Reading an antibody interface one variant at a time

The surface this antibody covers is made of a short helix and the loop that follows it, a second loop bearing a tyrosine, and a largely nonpolar patch of strands. It belongs to a pyridoxamine 5'-phosphate oxidase N-terminal domain-containing protein from Bacteroidota.

The target sequence is: MDNKFLFDYIHQHRIAVLSTVNKENKPQSALIGIAISNKLEIIFDTVKYTRKYANLNLHAEVSLVIGWNDETTVQYEGKVRELGTSKEDDEYRQIYYEVYPDGRNRAANWPGLVHFVIEPTWIRYSNFNEPVKIDEVNF

The binder is an antibody Fv, and it starts as: VH: EVQLVESGGGLVQPGGSLRLSCSASGFTLEDDSNHWVRQVPGKGLVWISFTVGDGGIPAYADSVRGRFIISRDNAKNTLYLEMNNLRGEDTAVYYCARFSGDDEDWGQGTLVTVSS VL: DIQLTQSPDSLAVSLGERATINCKSSQSLYFEFNEYDALNWYQQRPGQPPRLLIHWVRYRASGVPDRFSGSGFGTDFTLTITSLQAEDVAIYYCQQFKTVHQTFGQGTKLEIK

Every structure here is a model, and every verdict on binding is computed from it rather than measured. Binder residues are marked VH or VL and numbered sequentially along each chain, and unmarked residues belong to the target. Each variant is compared with the reference, meaning the best design so far.

If we swap in VL asparagine 34 to aspartate, does the binder hold onto the target any differently? In CDR-L1, the asparagine hydrogen-bonds to Thr46 and rests against Val47 and Thr50. Not really: predicted binding is about the same, and the starting design remains the reference. The aspartate keeps those contacts and adds a hydrogen bond to the Val47 backbone, while VH Asp54 gains a salt bridge with Arg104. The cost of partly burying a charge may cancel these gains.

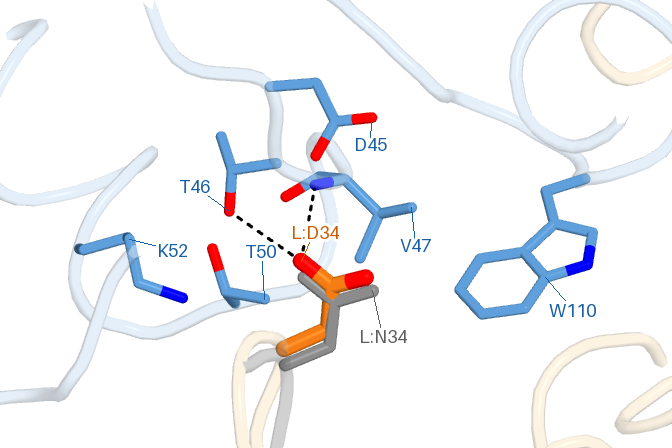
VL asparagine 34 to aspartate beside Thr46, Val47 and Thr50, with the old side chain gray, the new one orange and target residues blue. Each close-up shows one of several predicted models, with close polar atoms joined by dashes; the text follows the consensus of the predictions, so the two can differ.

What verdict would you give VL alanine 38 to valine, at a CDR-L1 position with no lasting target contact? Favourable: predicted binding goes up, and this variant becomes the reference. The valine reaches Trp110, although VH Phe50 loses contact with Asn109. Its extra methyl groups probably fill a gap beside the indole ring.

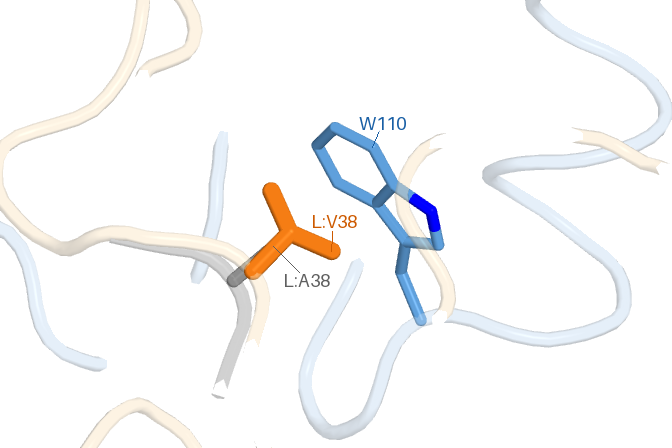
VL alanine 38 to valine beside Trp110.

Good or bad for binding: VL phenylalanine 31 to isoleucine? This CDR-L1 ring lies against Arg106 and Trp110. Bad, by a large predicted margin, so the phenylalanine stays. Isoleucine touches Trp110 but misses Arg106, and nearby VL Phe33 slips off Ile32 and Gly33. A flat ring likely suits the planar groups of arginine and tryptophan better than a branched chain does, and it may also steady the loop.

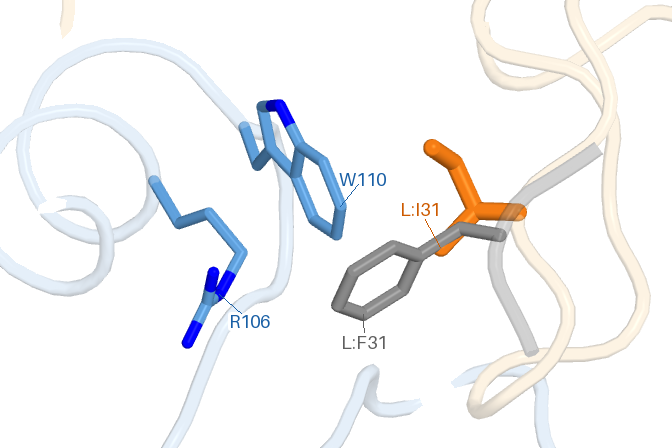
VL phenylalanine 31 to isoleucine beside Arg106 and Trp110.

Does VL phenylalanine 31 to tyrosine, together with VL tyrosine 36 to methionine, confer improved recognition of the target? In the reference, VL Phe31 meets Arg106 and Trp110, while VL Tyr36, also in CDR-L1, leans on Tyr49. Yes, predicted recognition improves greatly, and both mutations enter the reference. VL Tyr31 keeps the ring contacts and adds a hydrogen bond to Arg106, and VL Met36 still touches Tyr49. The new hydroxyl may help, or the flexible methionine may fit more comfortably, but this pair cannot tell us which.

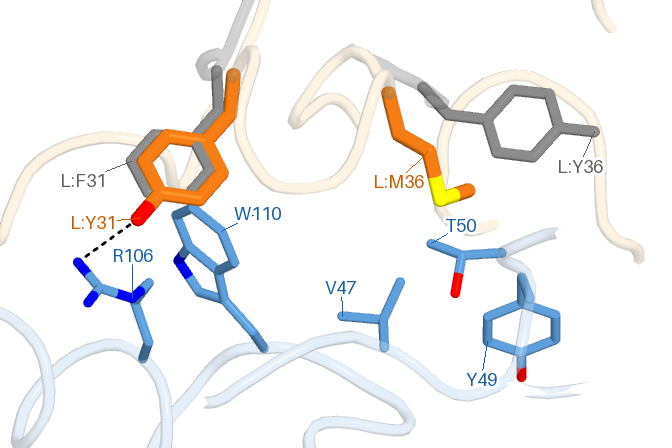
VL phenylalanine 31 to tyrosine and VL tyrosine 36 to methionine, with Tyr49, Arg106 and Trp110.

What does VH isoleucine 57 to tyrosine do to affinity? The isoleucine sits in CDR-H2 without consistently reaching the target. The mutation leaves predicted affinity about where it was, and the reference stands. The tyrosine does reach Arg104 and Asn105 on the helix, but lying against such flexible polar side chains may be worth little by itself.

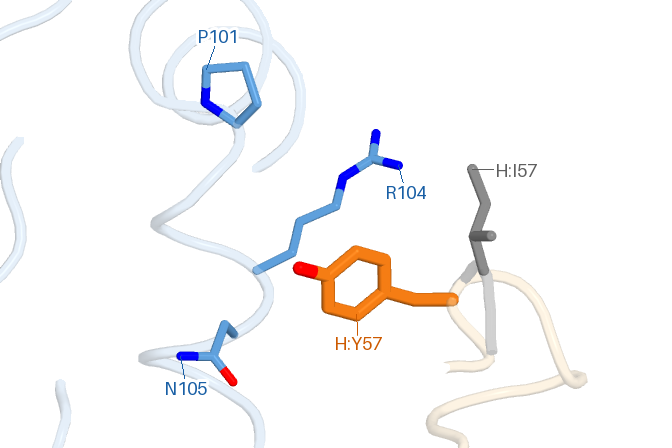
VH isoleucine 57 to tyrosine beside Pro101, Arg104 and Asn105.

If we combine VH isoleucine 57 to tyrosine with VL phenylalanine 97 to isoleucine and VL valine 100 to lysine, does the binder hold on any differently? VH Ile57 has no steady partner. In CDR-L3, VL Phe97 touches Trp110 and Pro111 and bonds to Trp110 through its backbone, while VL Val100 touches Asn105. Yes, the binder is predicted to hold on better, and all three mutations are carried forward.

VH Tyr57 again meets Arg104 and Asn105, and VL Lys100 stays against Asn105. VL Ile97 gives up Pro111 but keeps its ties to Trp110, and the backbones of VL Ile97 and VL Lys98 now hydrogen-bond to Asn105. Since the tyrosine alone changes little, the CDR-L3 mutations probably contribute, perhaps by letting that loop settle against the helix.

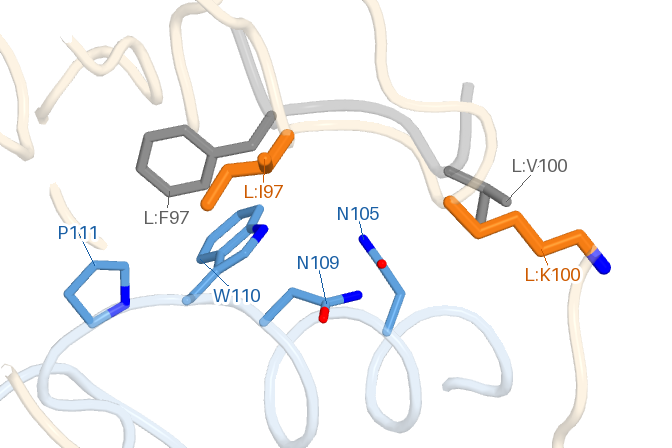
VL phenylalanine 97 to isoleucine and VL valine 100 to lysine, with Asn105, Trp110 and Pro111.

How would you judge VL tyrosine 31 to glycine, VL asparagine 34 to glutamine and VL isoleucine 97 to valine together? The tyrosine engages Arg106 and Trp110, the asparagine touches Val47 and Thr50, and the isoleucine rests on Trp110 with its backbone bonded to Asn105 and Trp110. Unfavourable: predicted binding goes down, and none is kept. VL Gly31 only grazes Trp110, VL Gln34 meets Val47 and Trp110, and VL Val97 keeps the backbone bonds but shifts its side chain to Asn109. Losing the ring is a plausible cause, though the mutations are not separated here.

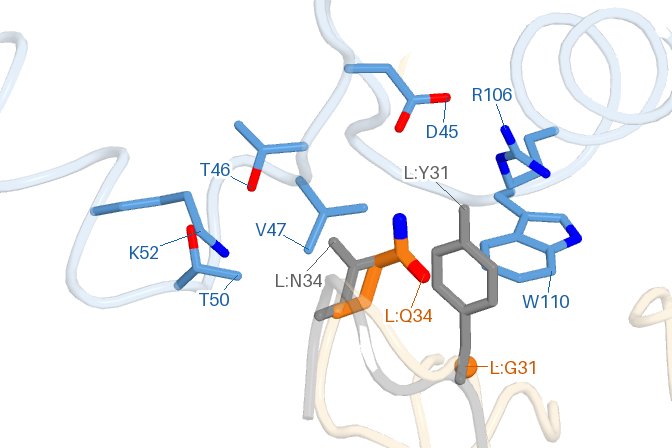
VL asparagine 34 to glutamine and VL tyrosine 31 to glycine, with Val47, Thr50, Arg106 and Trp110.

Is it good or bad to pair VH aspartate 102 to glycine with VL asparagine 34 to proline? The CDR-H3 aspartate hydrogen-bonds to Tyr49 and the Gly112 backbone, and the asparagine touches Val47 and Thr50. Bad, the prediction says, so the reference is unchanged. The glycine loses those bonds and merely brushes Pro111, while the proline scarcely reaches Val47, Thr50 and Lys52. Either loss could account for the decline.

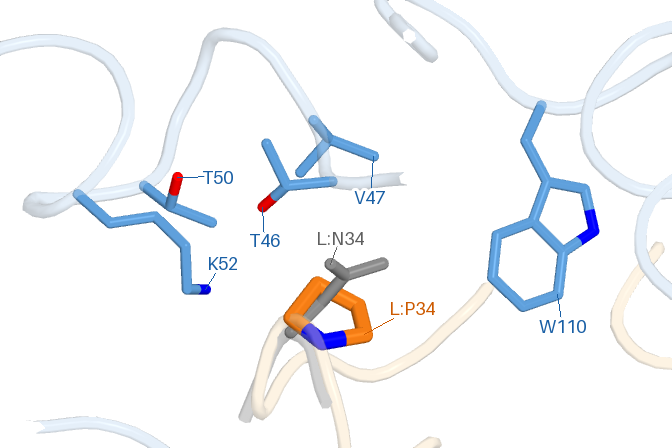
VL asparagine 34 to proline beside Val47, Thr50 and Lys52.

Does recognition improve with VH glycine 101 to phenylalanine, VL phenylalanine 33 to leucine and VL isoleucine 97 to histidine? The CDR-H3 glycine skims Pro111 and Gly112, and the isoleucine engages Asn105 and Trp110. The CDR-L1 phenylalanine covers the strand patch of Ile15, Leu31, Ile32 and Gly33, with its backbone bonded to Lys52. No, predicted recognition worsens, and the variant is set aside.

New contacts do appear: VH Phe101 reaches Lys48, Tyr49 and Gly112, VL His97 bonds to Asn109 in place of Asn105, and VL Leu33 finds Tyr100. However, the leucine lets go of Ile15, Gly33 and Lys52, and VH Ser33 and VH His35 lose their bonds to Asn109. The gains seem not to repay the disturbance, though no single mutation can be blamed.

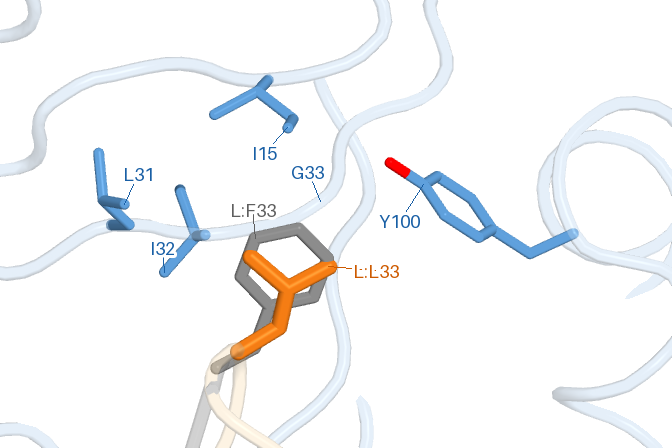
VL phenylalanine 33 to leucine beside Ile15, Leu31, Ile32, Gly33 and Tyr100.

What does VL phenylalanine 33 to threonine, alone, do to affinity? This is the same ring that lies across the strand patch. The mutation reduces predicted affinity and is not kept. Threonine preserves the backbone bond to Lys52 but none of the packing, which suggests that the broad nonpolar side chain matters in its own right.

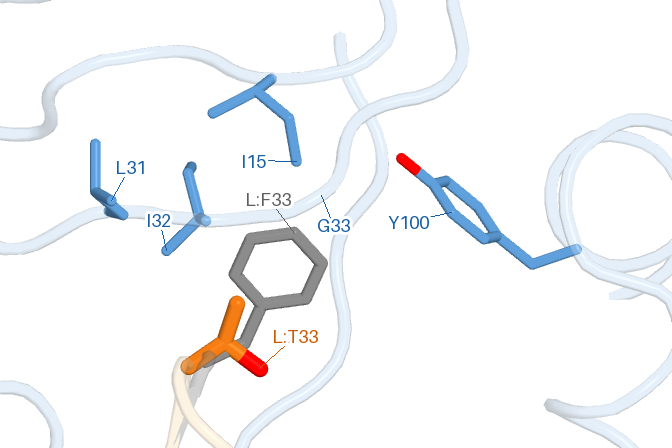
VL phenylalanine 33 to threonine beside Ile15, Leu31, Ile32 and Gly33.

If we swap in VH serine 33 to glutamine, does the hold change? This CDR-H1 serine sits against Ala108 and hydrogen-bonds to that residue's backbone and to Asn109. Yes, the modelled hold weakens, so the serine stays. Glutamine bonds to the backbones of Ala107 and Ala108 but leaves Asn109, which VL Gln102 picks up. Elsewhere, VH Asp102 loses its bond to Gly112 and VL Ile97 its bond to Asn105. The longer side chain may nudge the binder out of position.

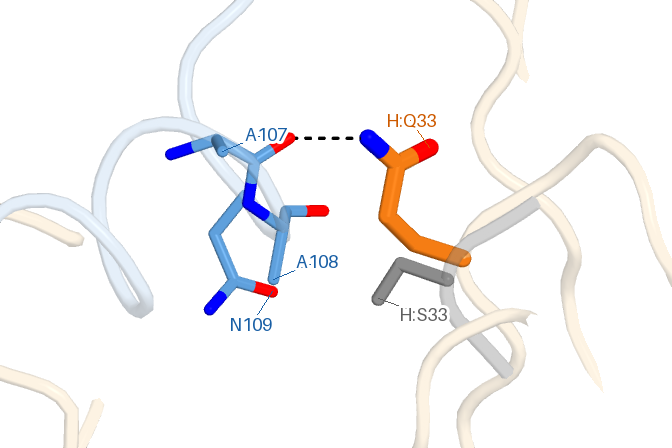
VH serine 33 to glutamine beside Ala107, Ala108 and Asn109.

What verdict would you give VL tyrosine 31 to phenylalanine? The tyrosine lies against Arg106 and Trp110 and hydrogen-bonds to the arginine. Neutral: predicted binding is roughly flat, and the reference keeps its tyrosine. Phenylalanine loses the bond but retains the packing, so the ring appears to be what counts. This hints that VL Met36 had a hand in the earlier large gain, although it is never tested alone and its contacts do not show why.

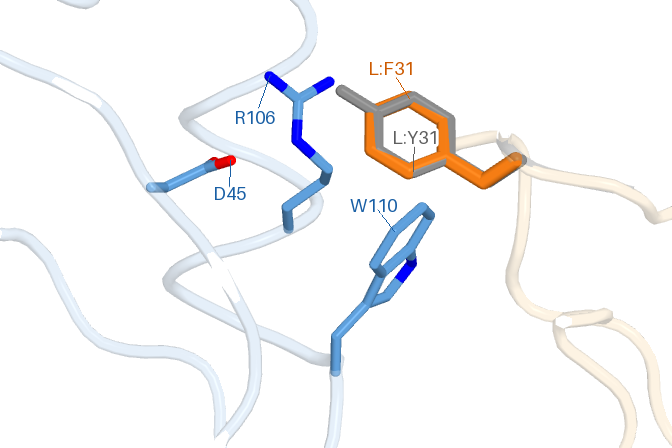
VL tyrosine 31 to phenylalanine beside Asp45, Arg106 and Trp110.

Good or bad for binding: VH tyrosine 57 to tryptophan with VL asparagine 34 to leucine? The tyrosine touches Arg104 and Asn105, and the asparagine Val47 and Thr50. Neither, by the prediction, and the reference stands. Tryptophan keeps the same partners and leucine adds Thr46 and Trp110, but the hydrogen bonds from VH Ser33 to Ala108 and from VL Ile97 to Asn105 disappear. Extra packing and lost bonds may roughly balance.

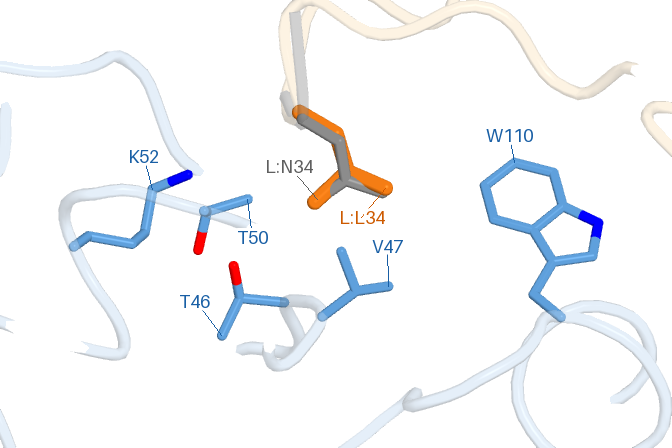
VL asparagine 34 to leucine beside Thr46, Val47, Thr50 and Trp110.

Does VH glycine 56 to aspartate, with VL asparagine 34 to tyrosine, improve recognition? The CDR-H2 glycine only brushes Arg104, and the asparagine again touches Val47 and Thr50. No, predicted recognition is essentially unaffected, and neither mutation is kept. The aspartate finds no stable partner, while the tyrosine bonds to Asp45 and spreads over Thr46, Val47, Thr50 and Trp110. VL Met36 gains Val47, but VH Tyr57 leaves Asn105, and the bonds from VH Ser33 to Ala108 and VL Ile97 to Asn105 are again lost. Gains near the strands may be paid for at the helix.

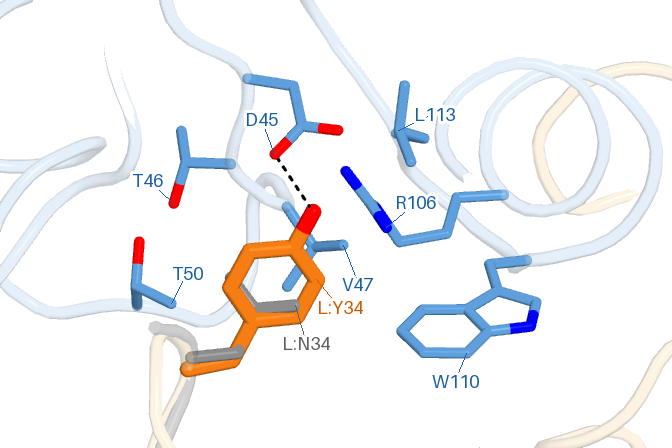
VL asparagine 34 to tyrosine beside Asp45, Thr46, Val47, Thr50 and Trp110.

The best design overall therefore carries VH isoleucine 57 to tyrosine and, in VL, phenylalanine 31 to tyrosine, tyrosine 36 to methionine, alanine 38 to valine, phenylalanine 97 to isoleucine and valine 100 to lysine. It is predicted to bind far better than the start, and its interface is modelled with confidence.

Its sequence is: VH: EVQLVESGGGLVQPGGSLRLSCSASGFTLEDDSNHWVRQVPGKGLVWISFTVGDGGYPAYADSVRGRFIISRDNAKNTLYLEMNNLRGEDTAVYYCARFSGDDEDWGQGTLVTVSS VL: DIQLTQSPDSLAVSLGERATINCKSSQSLYYEFNEMDVLNWYQQRPGQPPRLLIHWVRYRASGVPDRFSGSGFGTDFTLTITSLQAEDVAIYYCQQIKTKHQTFGQGTKLEIK

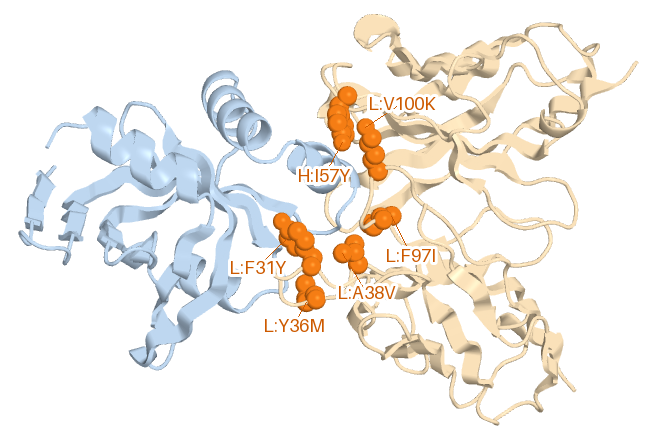
The whole final complex, with the target pale blue, the binder pale orange and the side chains that differ from the start as orange spheres.

What, then, does this target want from a binder? The predictions favor an aromatic ring at VL 31 against Arg106 and Trp110, with or without a hydroxyl, a phenylalanine at VL 33 over the strand patch, and a valine at VL 38 beside Trp110. VL Met36, VL Ile97, VL Lys100 and VH Tyr57 are favored as parts of combinations. VL His55, VL Trp56 and VL Tyr59 gather around Tyr49, though no variant tests them.

On the polar side, the predictions favor a small hydrogen-bonding serine at VH 33 and, less certainly, an aspartate at VH 102 and a CDR-L3 backbone within reach of Asn105. VL 34 seems to accept aspartate, leucine or tyrosine without evident benefit, while glutamine and proline there appear only in combinations that fare worse. The predictions argue against removing the rings at VL 31 and VL 33, lengthening VH 33, or assuming that a new contact helps when it may cost an existing one along the helix.